Side-chain changes in a minibinder against a bacterial lysozyme

The site on this bacterial lysozyme posed a problem of mixed chemistry. A binder had to cover a stretch rich in leucine, valine, alanine and methionine while accommodating the arginines, acidic side chains and exposed backbone around it. All structures and outcomes described here were computed, and none was checked by experiment.

Target sequence: MKPPMTYSKAGEQLTERFEGCRLQAYADTGGVWTIGYGHTHGVMEGMACTREQALAWLEQDTREAAAAVNRLVTVPLEQAEFDALVDFVFNLGVGAFARSTLLRDLNAGNLAAAAAQFPLWDHDAGRVLAGLLHRRLAEQMEFEGRTA

Starting binder sequence: SRFRNGYMPEYLRGYTLPELIRFLRTVERKIASGNLSRRERRELRALRRALRRQIRRRRREERRAQ

Predicted starting complex, target first:
Amino acid sequence: MKPPMTYSKAGEQLTERFEGCRLQAYADTGGVWTIGYGHTHGVMEGMACTREQALAWLEQDTREAAAAVNRLVTVPLEQAEFDALVDFVFNLGVGAFARSTLLRDLNAGNLAAAAAQFPLWDHDAGRVLAGLLHRRLAEQMEFEGRTA
Amino acid sequence: SRFRNGYMPEYLRGYTLPELIRFLRTVERKIASGNLSRRERRELRALRRALRRQIRRRRREERRAQ
């Protein structure tokens, strides 16, 4: 079938920019223990890491998001479209992406409708967050091509 | 809110003028259309101010380049 795509360096830098790096575990707004560049698996209060460890987790976590995009998207993608979707999945999770209107529109071949969906995903725990809206707009711009 | 870093001005410097204008239009639509809490509205207005400031900066830069 289609060969799997790989998250680009530009895509990883987008994720790094929006996640930031914390070397001491903290609880996010949802109460989830978090460390490094948004890493949550196995994180507990009191954990610390090095920057090298944070980058290793980021590489693993973005690879997992990329694998989900490769699995769920059934239409050909340009690299920028793929990278935008990987950041979206990394931030929102595979389950939300799998059930999204964005994915349905994308798999129906309607790239414009899929792109229009990004700004709608600006809520966390029912509350609009300006930072999430900004991230969705950055993903949308990447998806549509930065020259538009 | 934990997203105080999500709309830092340095994140806006890499966008072209058309991209900034498009971001601004989307933010303005959200402010105009939304049943937003006071806190949500404040956050979106802060992003709108940052976008307007960056647009003015880019327009000044483009005039000097002409």
């Amino acid at each position: 079938m289609k060969p799997p795509m790989t998250y680009s360096k530009a895509g990883e830098q987008l994720t790094e920019r929006f996640e930031g790096c914390r070397l001491q575990a903290y609880a996010d707004t949802g109460g989830v223990w978090t460390i490094g560049y948004g890493h949550t698996h196995g994180v507990m209060e009191g954990m610390a890491c090095t920057r090298e460890q944070a980058l290793a987790w980021l590489e693993q976590d973005t690879r997992e998001a990329a694998a989900a995009v490769n699995r769920l998207v059934t239409v050909p993608l340009e690299q920028a479209e793929f990278d935008a979707l990987v950041d979206f999945v990394f931030n929102l999770g595979v389950g939300a992406f799998a059930r999204s209107t964005l994915l349905r529109d994308l798999n129906a071949g309607n790239l414009a409708a899929a792109a229009a969906q990004f700004p709608l995903w600006d809520h966390d725990a029912g509350r609009v967050l300006a930072g999430l809206l900004h991230r969705r707009l950055a993903e949308q711009m990447e998806f549509e091509g930065r020259t538009a | 809110s934990r997203f105080r870093n999500g709309y830092m001005p340095e994140y806006l410097r890499g966008y072209t003028l058309p991209e900034l204008i498009r971001f601004l239009r989307t933010v303005e639509r959200k402010i105009a259309s939304g049943n937003l809490s006071r806190r949500e509205r404040r956050e979106l207005r802060a992003l709108r101010r940052a976008l307007r400031r960056q647009i003015r900066r880019r327009r000044r830069e483009e005039r000097r380049a002409q």

The 66-residue binder met the target with an N-terminal loop and two helices. Each mutant was made from, and compared with, the best design up to that point, called the working design. Mutations always refer to the binder.

Mutant 1. R39->I replaced an arginine in the second helix that lay against target R127, positive charge beside positive charge. Predicted binding was unaffected, and the mutation was not kept. I39 made no lasting contact with the target, so any relief of repulsion may have been offset by the lost contact.

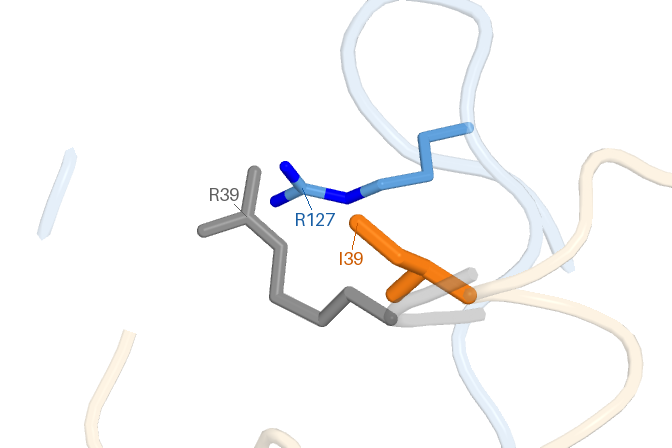
R39->I beside target R127, with the old side chain in gray, the new one in orange and target residues in blue. The close-ups each come from a single predicted structure, whose polar contacts are dashed; a bond that most other predictions lack is treated as absent in the text.

Mutant 2. R2->K/F3->V altered the N-terminal loop, where R2 touched target Y26 and D28 near the like-charged target R22, and F3 touched target L129 and G131. Binding was predicted to become neither stronger nor weaker, and the pair was set aside. K2 retained target D28, V3 moved to target D124 and L132, and binder R4 gained a hydrogen bond to target Y26. The loop apparently exchanged one set of contacts for a comparable one.

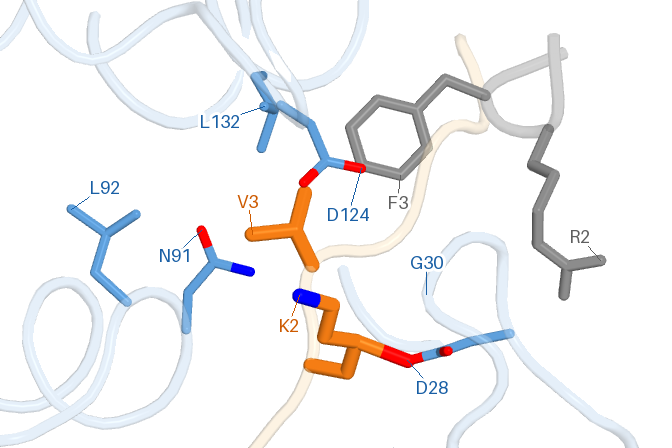
R2->K/F3->V near target D28, D124 and L132, with the old binder laid onto the new pose.

Mutant 3. Y11->D replaced a loop tyrosine that rested on target R17 and H134 and hydrogen-bonded to the R17 backbone. The mutant was predicted to perform better and became the working design. D11 only grazed target R17, but binder N5 gained a hydrogen bond to target N91 and contact with L132. Removing the ring may have let the loop settle differently, and a negative charge plausibly suited the nearby arginine.

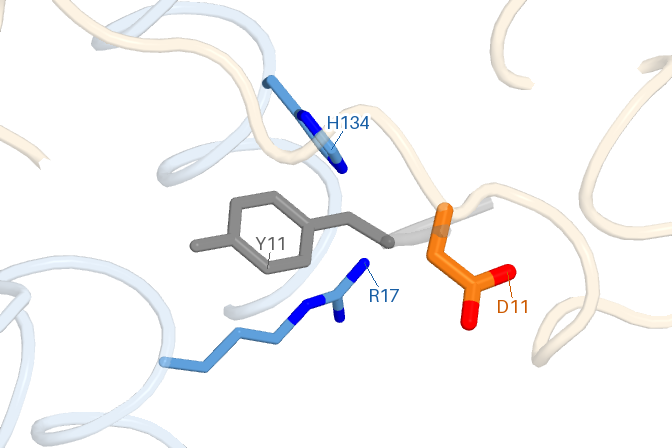
Y11->D with target R17 and H134.

Mutant 4. N5->G/L47->Y changed the loop asparagine that engaged target N91 and L132, and a second-helix leucine that scarcely reached target A130. The computed verdict was beneficial, and both mutations were carried forward. G5 only brushed target G131, whereas Y47 covered target A130, L133 and H134 and hydrogen-bonded to H134. Binder D11 gained a salt bridge to target R17, while binder Y15 lost its bond to H134. The longer, hydroxyl-bearing ring offered a plausible explanation, but this pair alone could not apportion the gain.

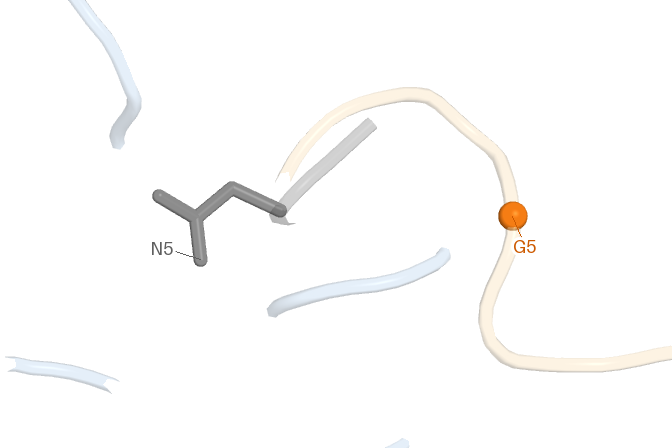
N5->G with the old binder laid onto the new pose and no target residue close enough to be drawn.

Mutant 5. Y7->I/E43->Q replaced a loop tyrosine lying on target A130, G131 and H134, and a second-helix glutamate that touched target L129 and A130 and bonded to the A130 backbone. The mutant was expected to bind as well as the working design, which stayed unchanged. I7 still reached target A130 and H134, and Q43 preserved the backbone bond, so both seemed adequate substitutes. Binder D11 traded its salt bridge for a backbone hydrogen bond to target H134.

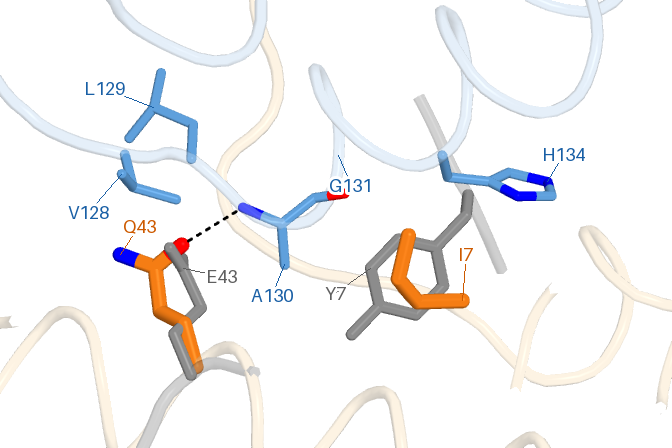
Y7->I/E43->Q with target L129, A130, G131 and H134.

Mutant 6. Y7->I/E19->N combined the same loop mutation with replacement of a first-helix glutamate that touched target M141 and formed a salt bridge with target R146. The prediction was improved binding, and this became the working design. N19 stayed against target M141 and hydrogen-bonded to the T147 backbone. Binder F3 and Y15 gained contacts with target L129 and M141, respectively, while D11 lost its salt bridge. Because the previous mutant also carried I7 without benefit, N19 was the likelier cause, perhaps because a short, neutral amide sat more comfortably beside methionine.

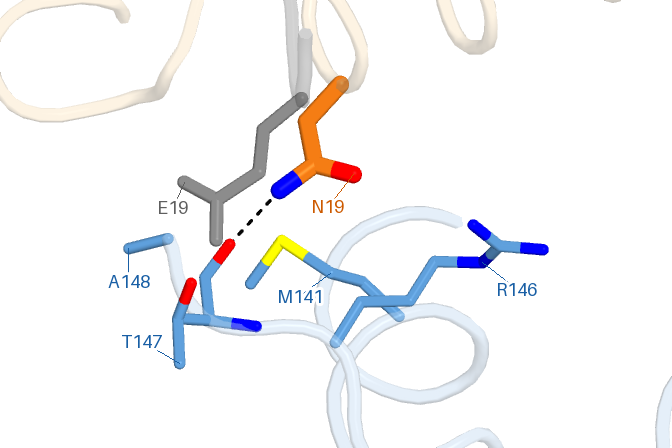
E19->N with target M141, R146, T147 and A148.

Mutant 7. G14->R/T16->E changed two loop residues near target A148, which G14 skimmed and T16 rested against. Modelled binding became neither stronger nor weaker, and neither mutation was retained. R14 reached the like-charged target R17, and E16 added a backbone-to-backbone hydrogen bond with target A148. These contacts probably lay too far toward the exposed rim to matter.

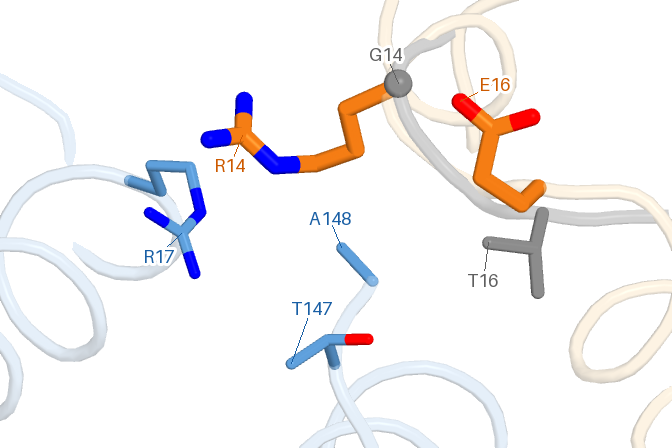
G14->R/T16->E with target R17, T147 and A148.

Mutant 8. T16->E/E43->Q replaced the threonine against target A148 and the glutamate against target A130. In the model it performed on par with the working design and was not adopted. E16 again bonded to target A148 through its backbone, and Q43 bonded to the target A130 backbone. Such bonds may only have replaced those otherwise made to water.

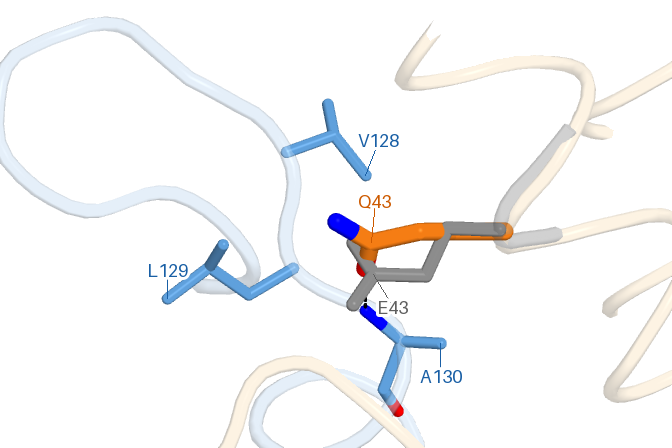
E43->Q with target V128, L129 and A130.

Mutant 9. Y47->L restored leucine in place of the tyrosine that spanned target A130, L133 and H134 and hydrogen-bonded to H134. The change was predicted to be detrimental, so Y47 stayed. L47 reached only target A130, and binder F3, I7 and F23 each lost a contact. This single mutation isolated the value of tyrosine, which probably came from its reach and its hydrogen bond.

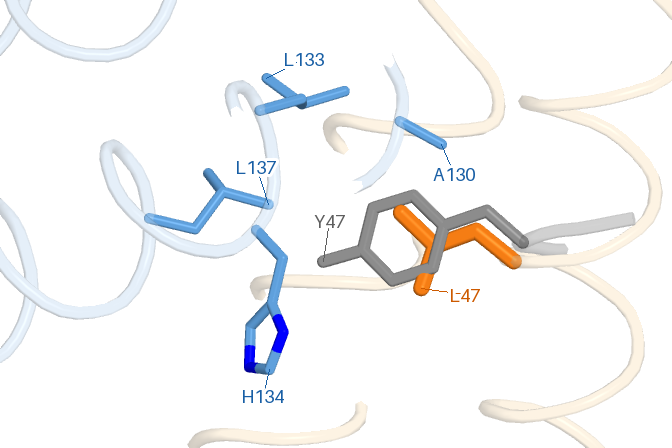
Y47->L with target A130, L133, H134 and L137.

Mutant 10. G14->R alone replaced the loop glycine at the fringe of target A148. The mutant was computed to bind equally well and was not kept. R14 again lay against target R17, where added contact and charge repulsion may have cancelled.

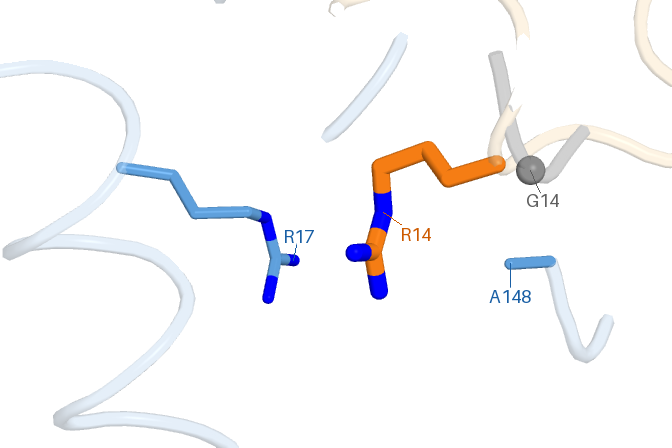
G14->R with target R17 and A148.

Mutant 11. S1->M/S33->P changed the terminal serine, which touched target Y26 and bonded to it through the backbone, and a first-helix serine with no persistent target contact. Predicted binding was unaffected, and the working design stood. Neither new residue held a contact, suggesting that the terminal attachment to target Y26 contributed little.

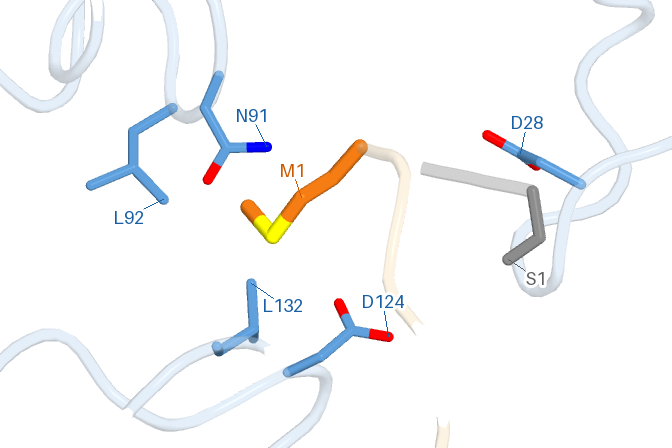
S1->M near target D28, N91 and L92, with the old binder laid onto the new pose.

Mutant 12. N19->E/Y47->L reverted the asparagine at target M141 and T147 together with the tyrosine at target A130, L133 and H134. Binding was expected to become much weaker, and the pair was rejected. E19 recovered its salt bridge to target R146 but lacked the T147 bond, L47 touched only target A130, and binder T26 lost contact with target P119. The predicted decline exceeded that from Y47->L alone, supporting asparagine over glutamate at position 19 despite the salt bridge.

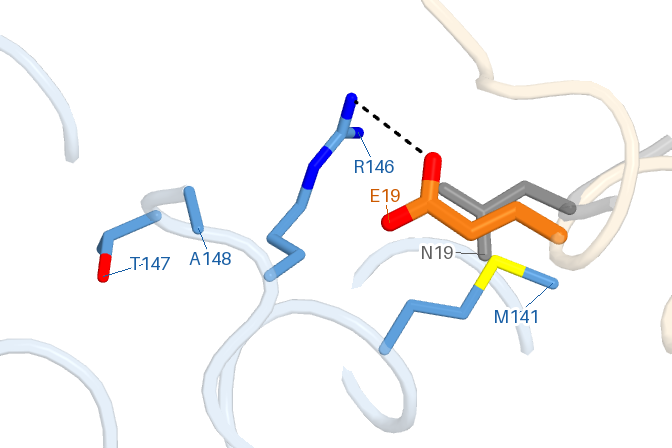
N19->E with target M141, R146, T147 and A148.

Mutant 13. G5->T/F23->Y replaced the loop glycine that brushed target G131 and a first-helix phenylalanine seated on target H134, L137 and M141. Its predicted performance fell far below the working design, and it was discarded. T5 touched target L129 and made a backbone-to-backbone bond with G131, but binder F3 lost target L129 and L132. Y23 kept the same neighbours without bonding to the target. A displaced loop or a hydroxyl in a largely nonpolar patch could have been responsible, and the two were not separated.

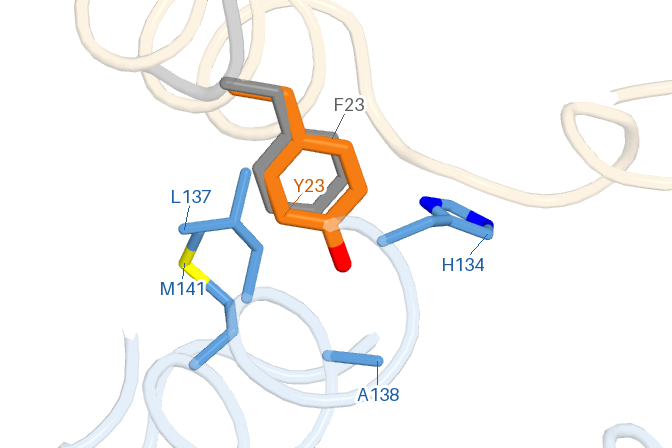
F23->Y with target H134, L137, A138 and M141.

Mutant 14. L12->Y enlarged a loop leucine that made only glancing contact with target H134. The computed effect was detrimental, and L12 remained. Y12 rested on target H134, but binder F3 lost target L129 and binder E43 exchanged its packing against target A130 for a bond to that residue's backbone. The ring may have crowded a histidine already surrounded by binder side chains.

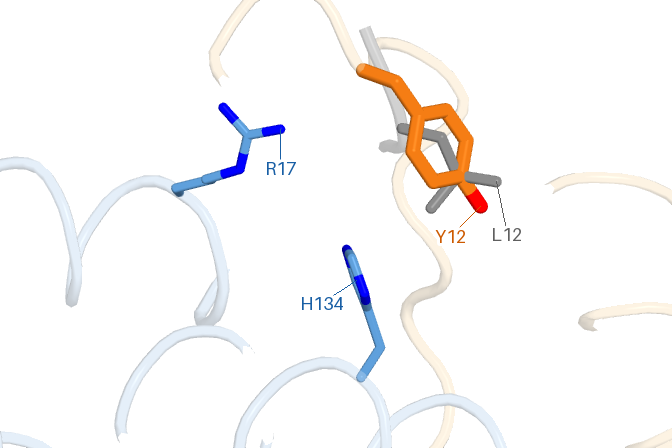
L12->Y with target R17 and H134.

Mutant 15. E43->Q alone removed the charge from the glutamate resting on target A130. The mutant was predicted to bind as well as the working design and was not taken up. Q43 touched target L129 and bonded to the A130 backbone, while binder R22 lost its salt bridge to target E144. As in the paired mutants, charge at position 43 appeared unimportant.

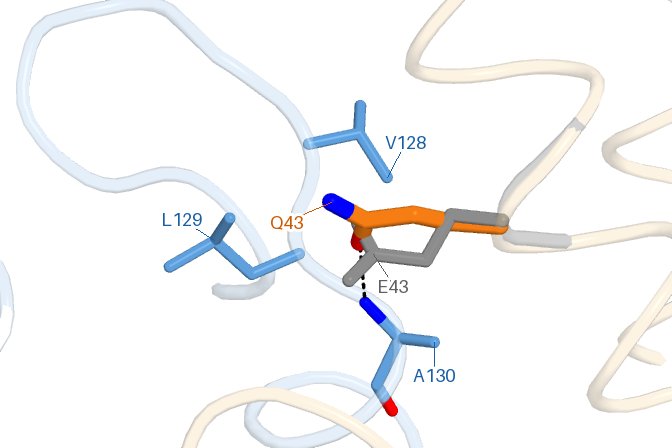
E43->Q with target V128, L129 and A130.

Mutant 16. E40->S/Y47->R changed two second-helix residues: E40, which lay on target R127 and V128 and bonded to the V128 backbone, and Y47, which covered target A130, L133 and H134. The prediction was much poorer binding, and both mutations were dropped. The model could not place this binder reliably, so no new contacts could be assigned. Serine may have been too short, or arginine ill suited to the largely nonpolar surface, but neither was tested alone.

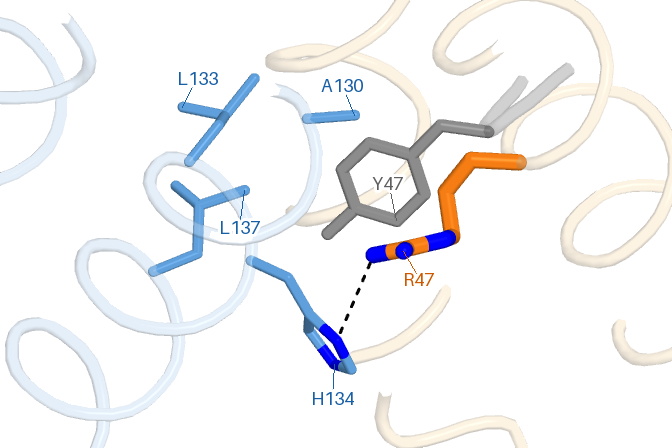
Y47->R with target A130, L133, H134 and L137.

The best design overall was mutant 6, carrying N5->G/Y7->I/Y11->D/E19->N/L47->Y. It was predicted to bind far better than the starting design, and its interface was modelled with confidence.

Final binder sequence: SRFRGGIMPEDLRGYTLPNLIRFLRTVERKIASGNLSRRERRELRAYRRALRRQIRRRRREERRAQ

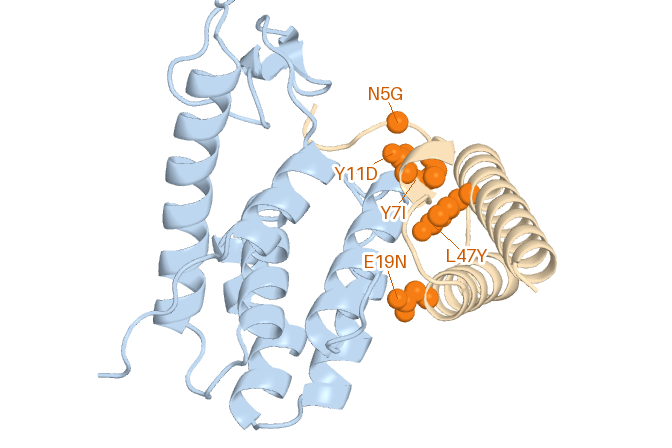
The final complex, with the target in pale blue, the binder in pale orange and side chains that differ from the start as orange spheres.

The predictions favored nonpolar coverage of the target from V128 to M141, with well-placed hydrogen bonds along its border. The clearest preferences were tyrosine at binder position 47, spanning target A130, L133 and H134, and neutral asparagine at 19, between target M141 and the T147 backbone. Aspartate was preferred to tyrosine at 11, although it held no steady contact in the final model. Binder F23 on target L137 and M141, I7 on target A130 and H134, and L36 and L44 on target V128 supplied further nonpolar cover. Binder K30 paired with target D122, and E40 bonded to the target V128 backbone. Of these supporting residues, some were never varied and none was tested singly.

The substitutions tried at binder positions 1, 2, 3, 14, 16, 33, 39 and 43 made little predicted difference. The predictions argued against leucine at 47, glutamate at 19 and tyrosine at 12, and strongly against the pairs G5->T/F23->Y and E40->S/Y47->R. An extra contact or salt bridge was not in itself enough to improve predicted binding.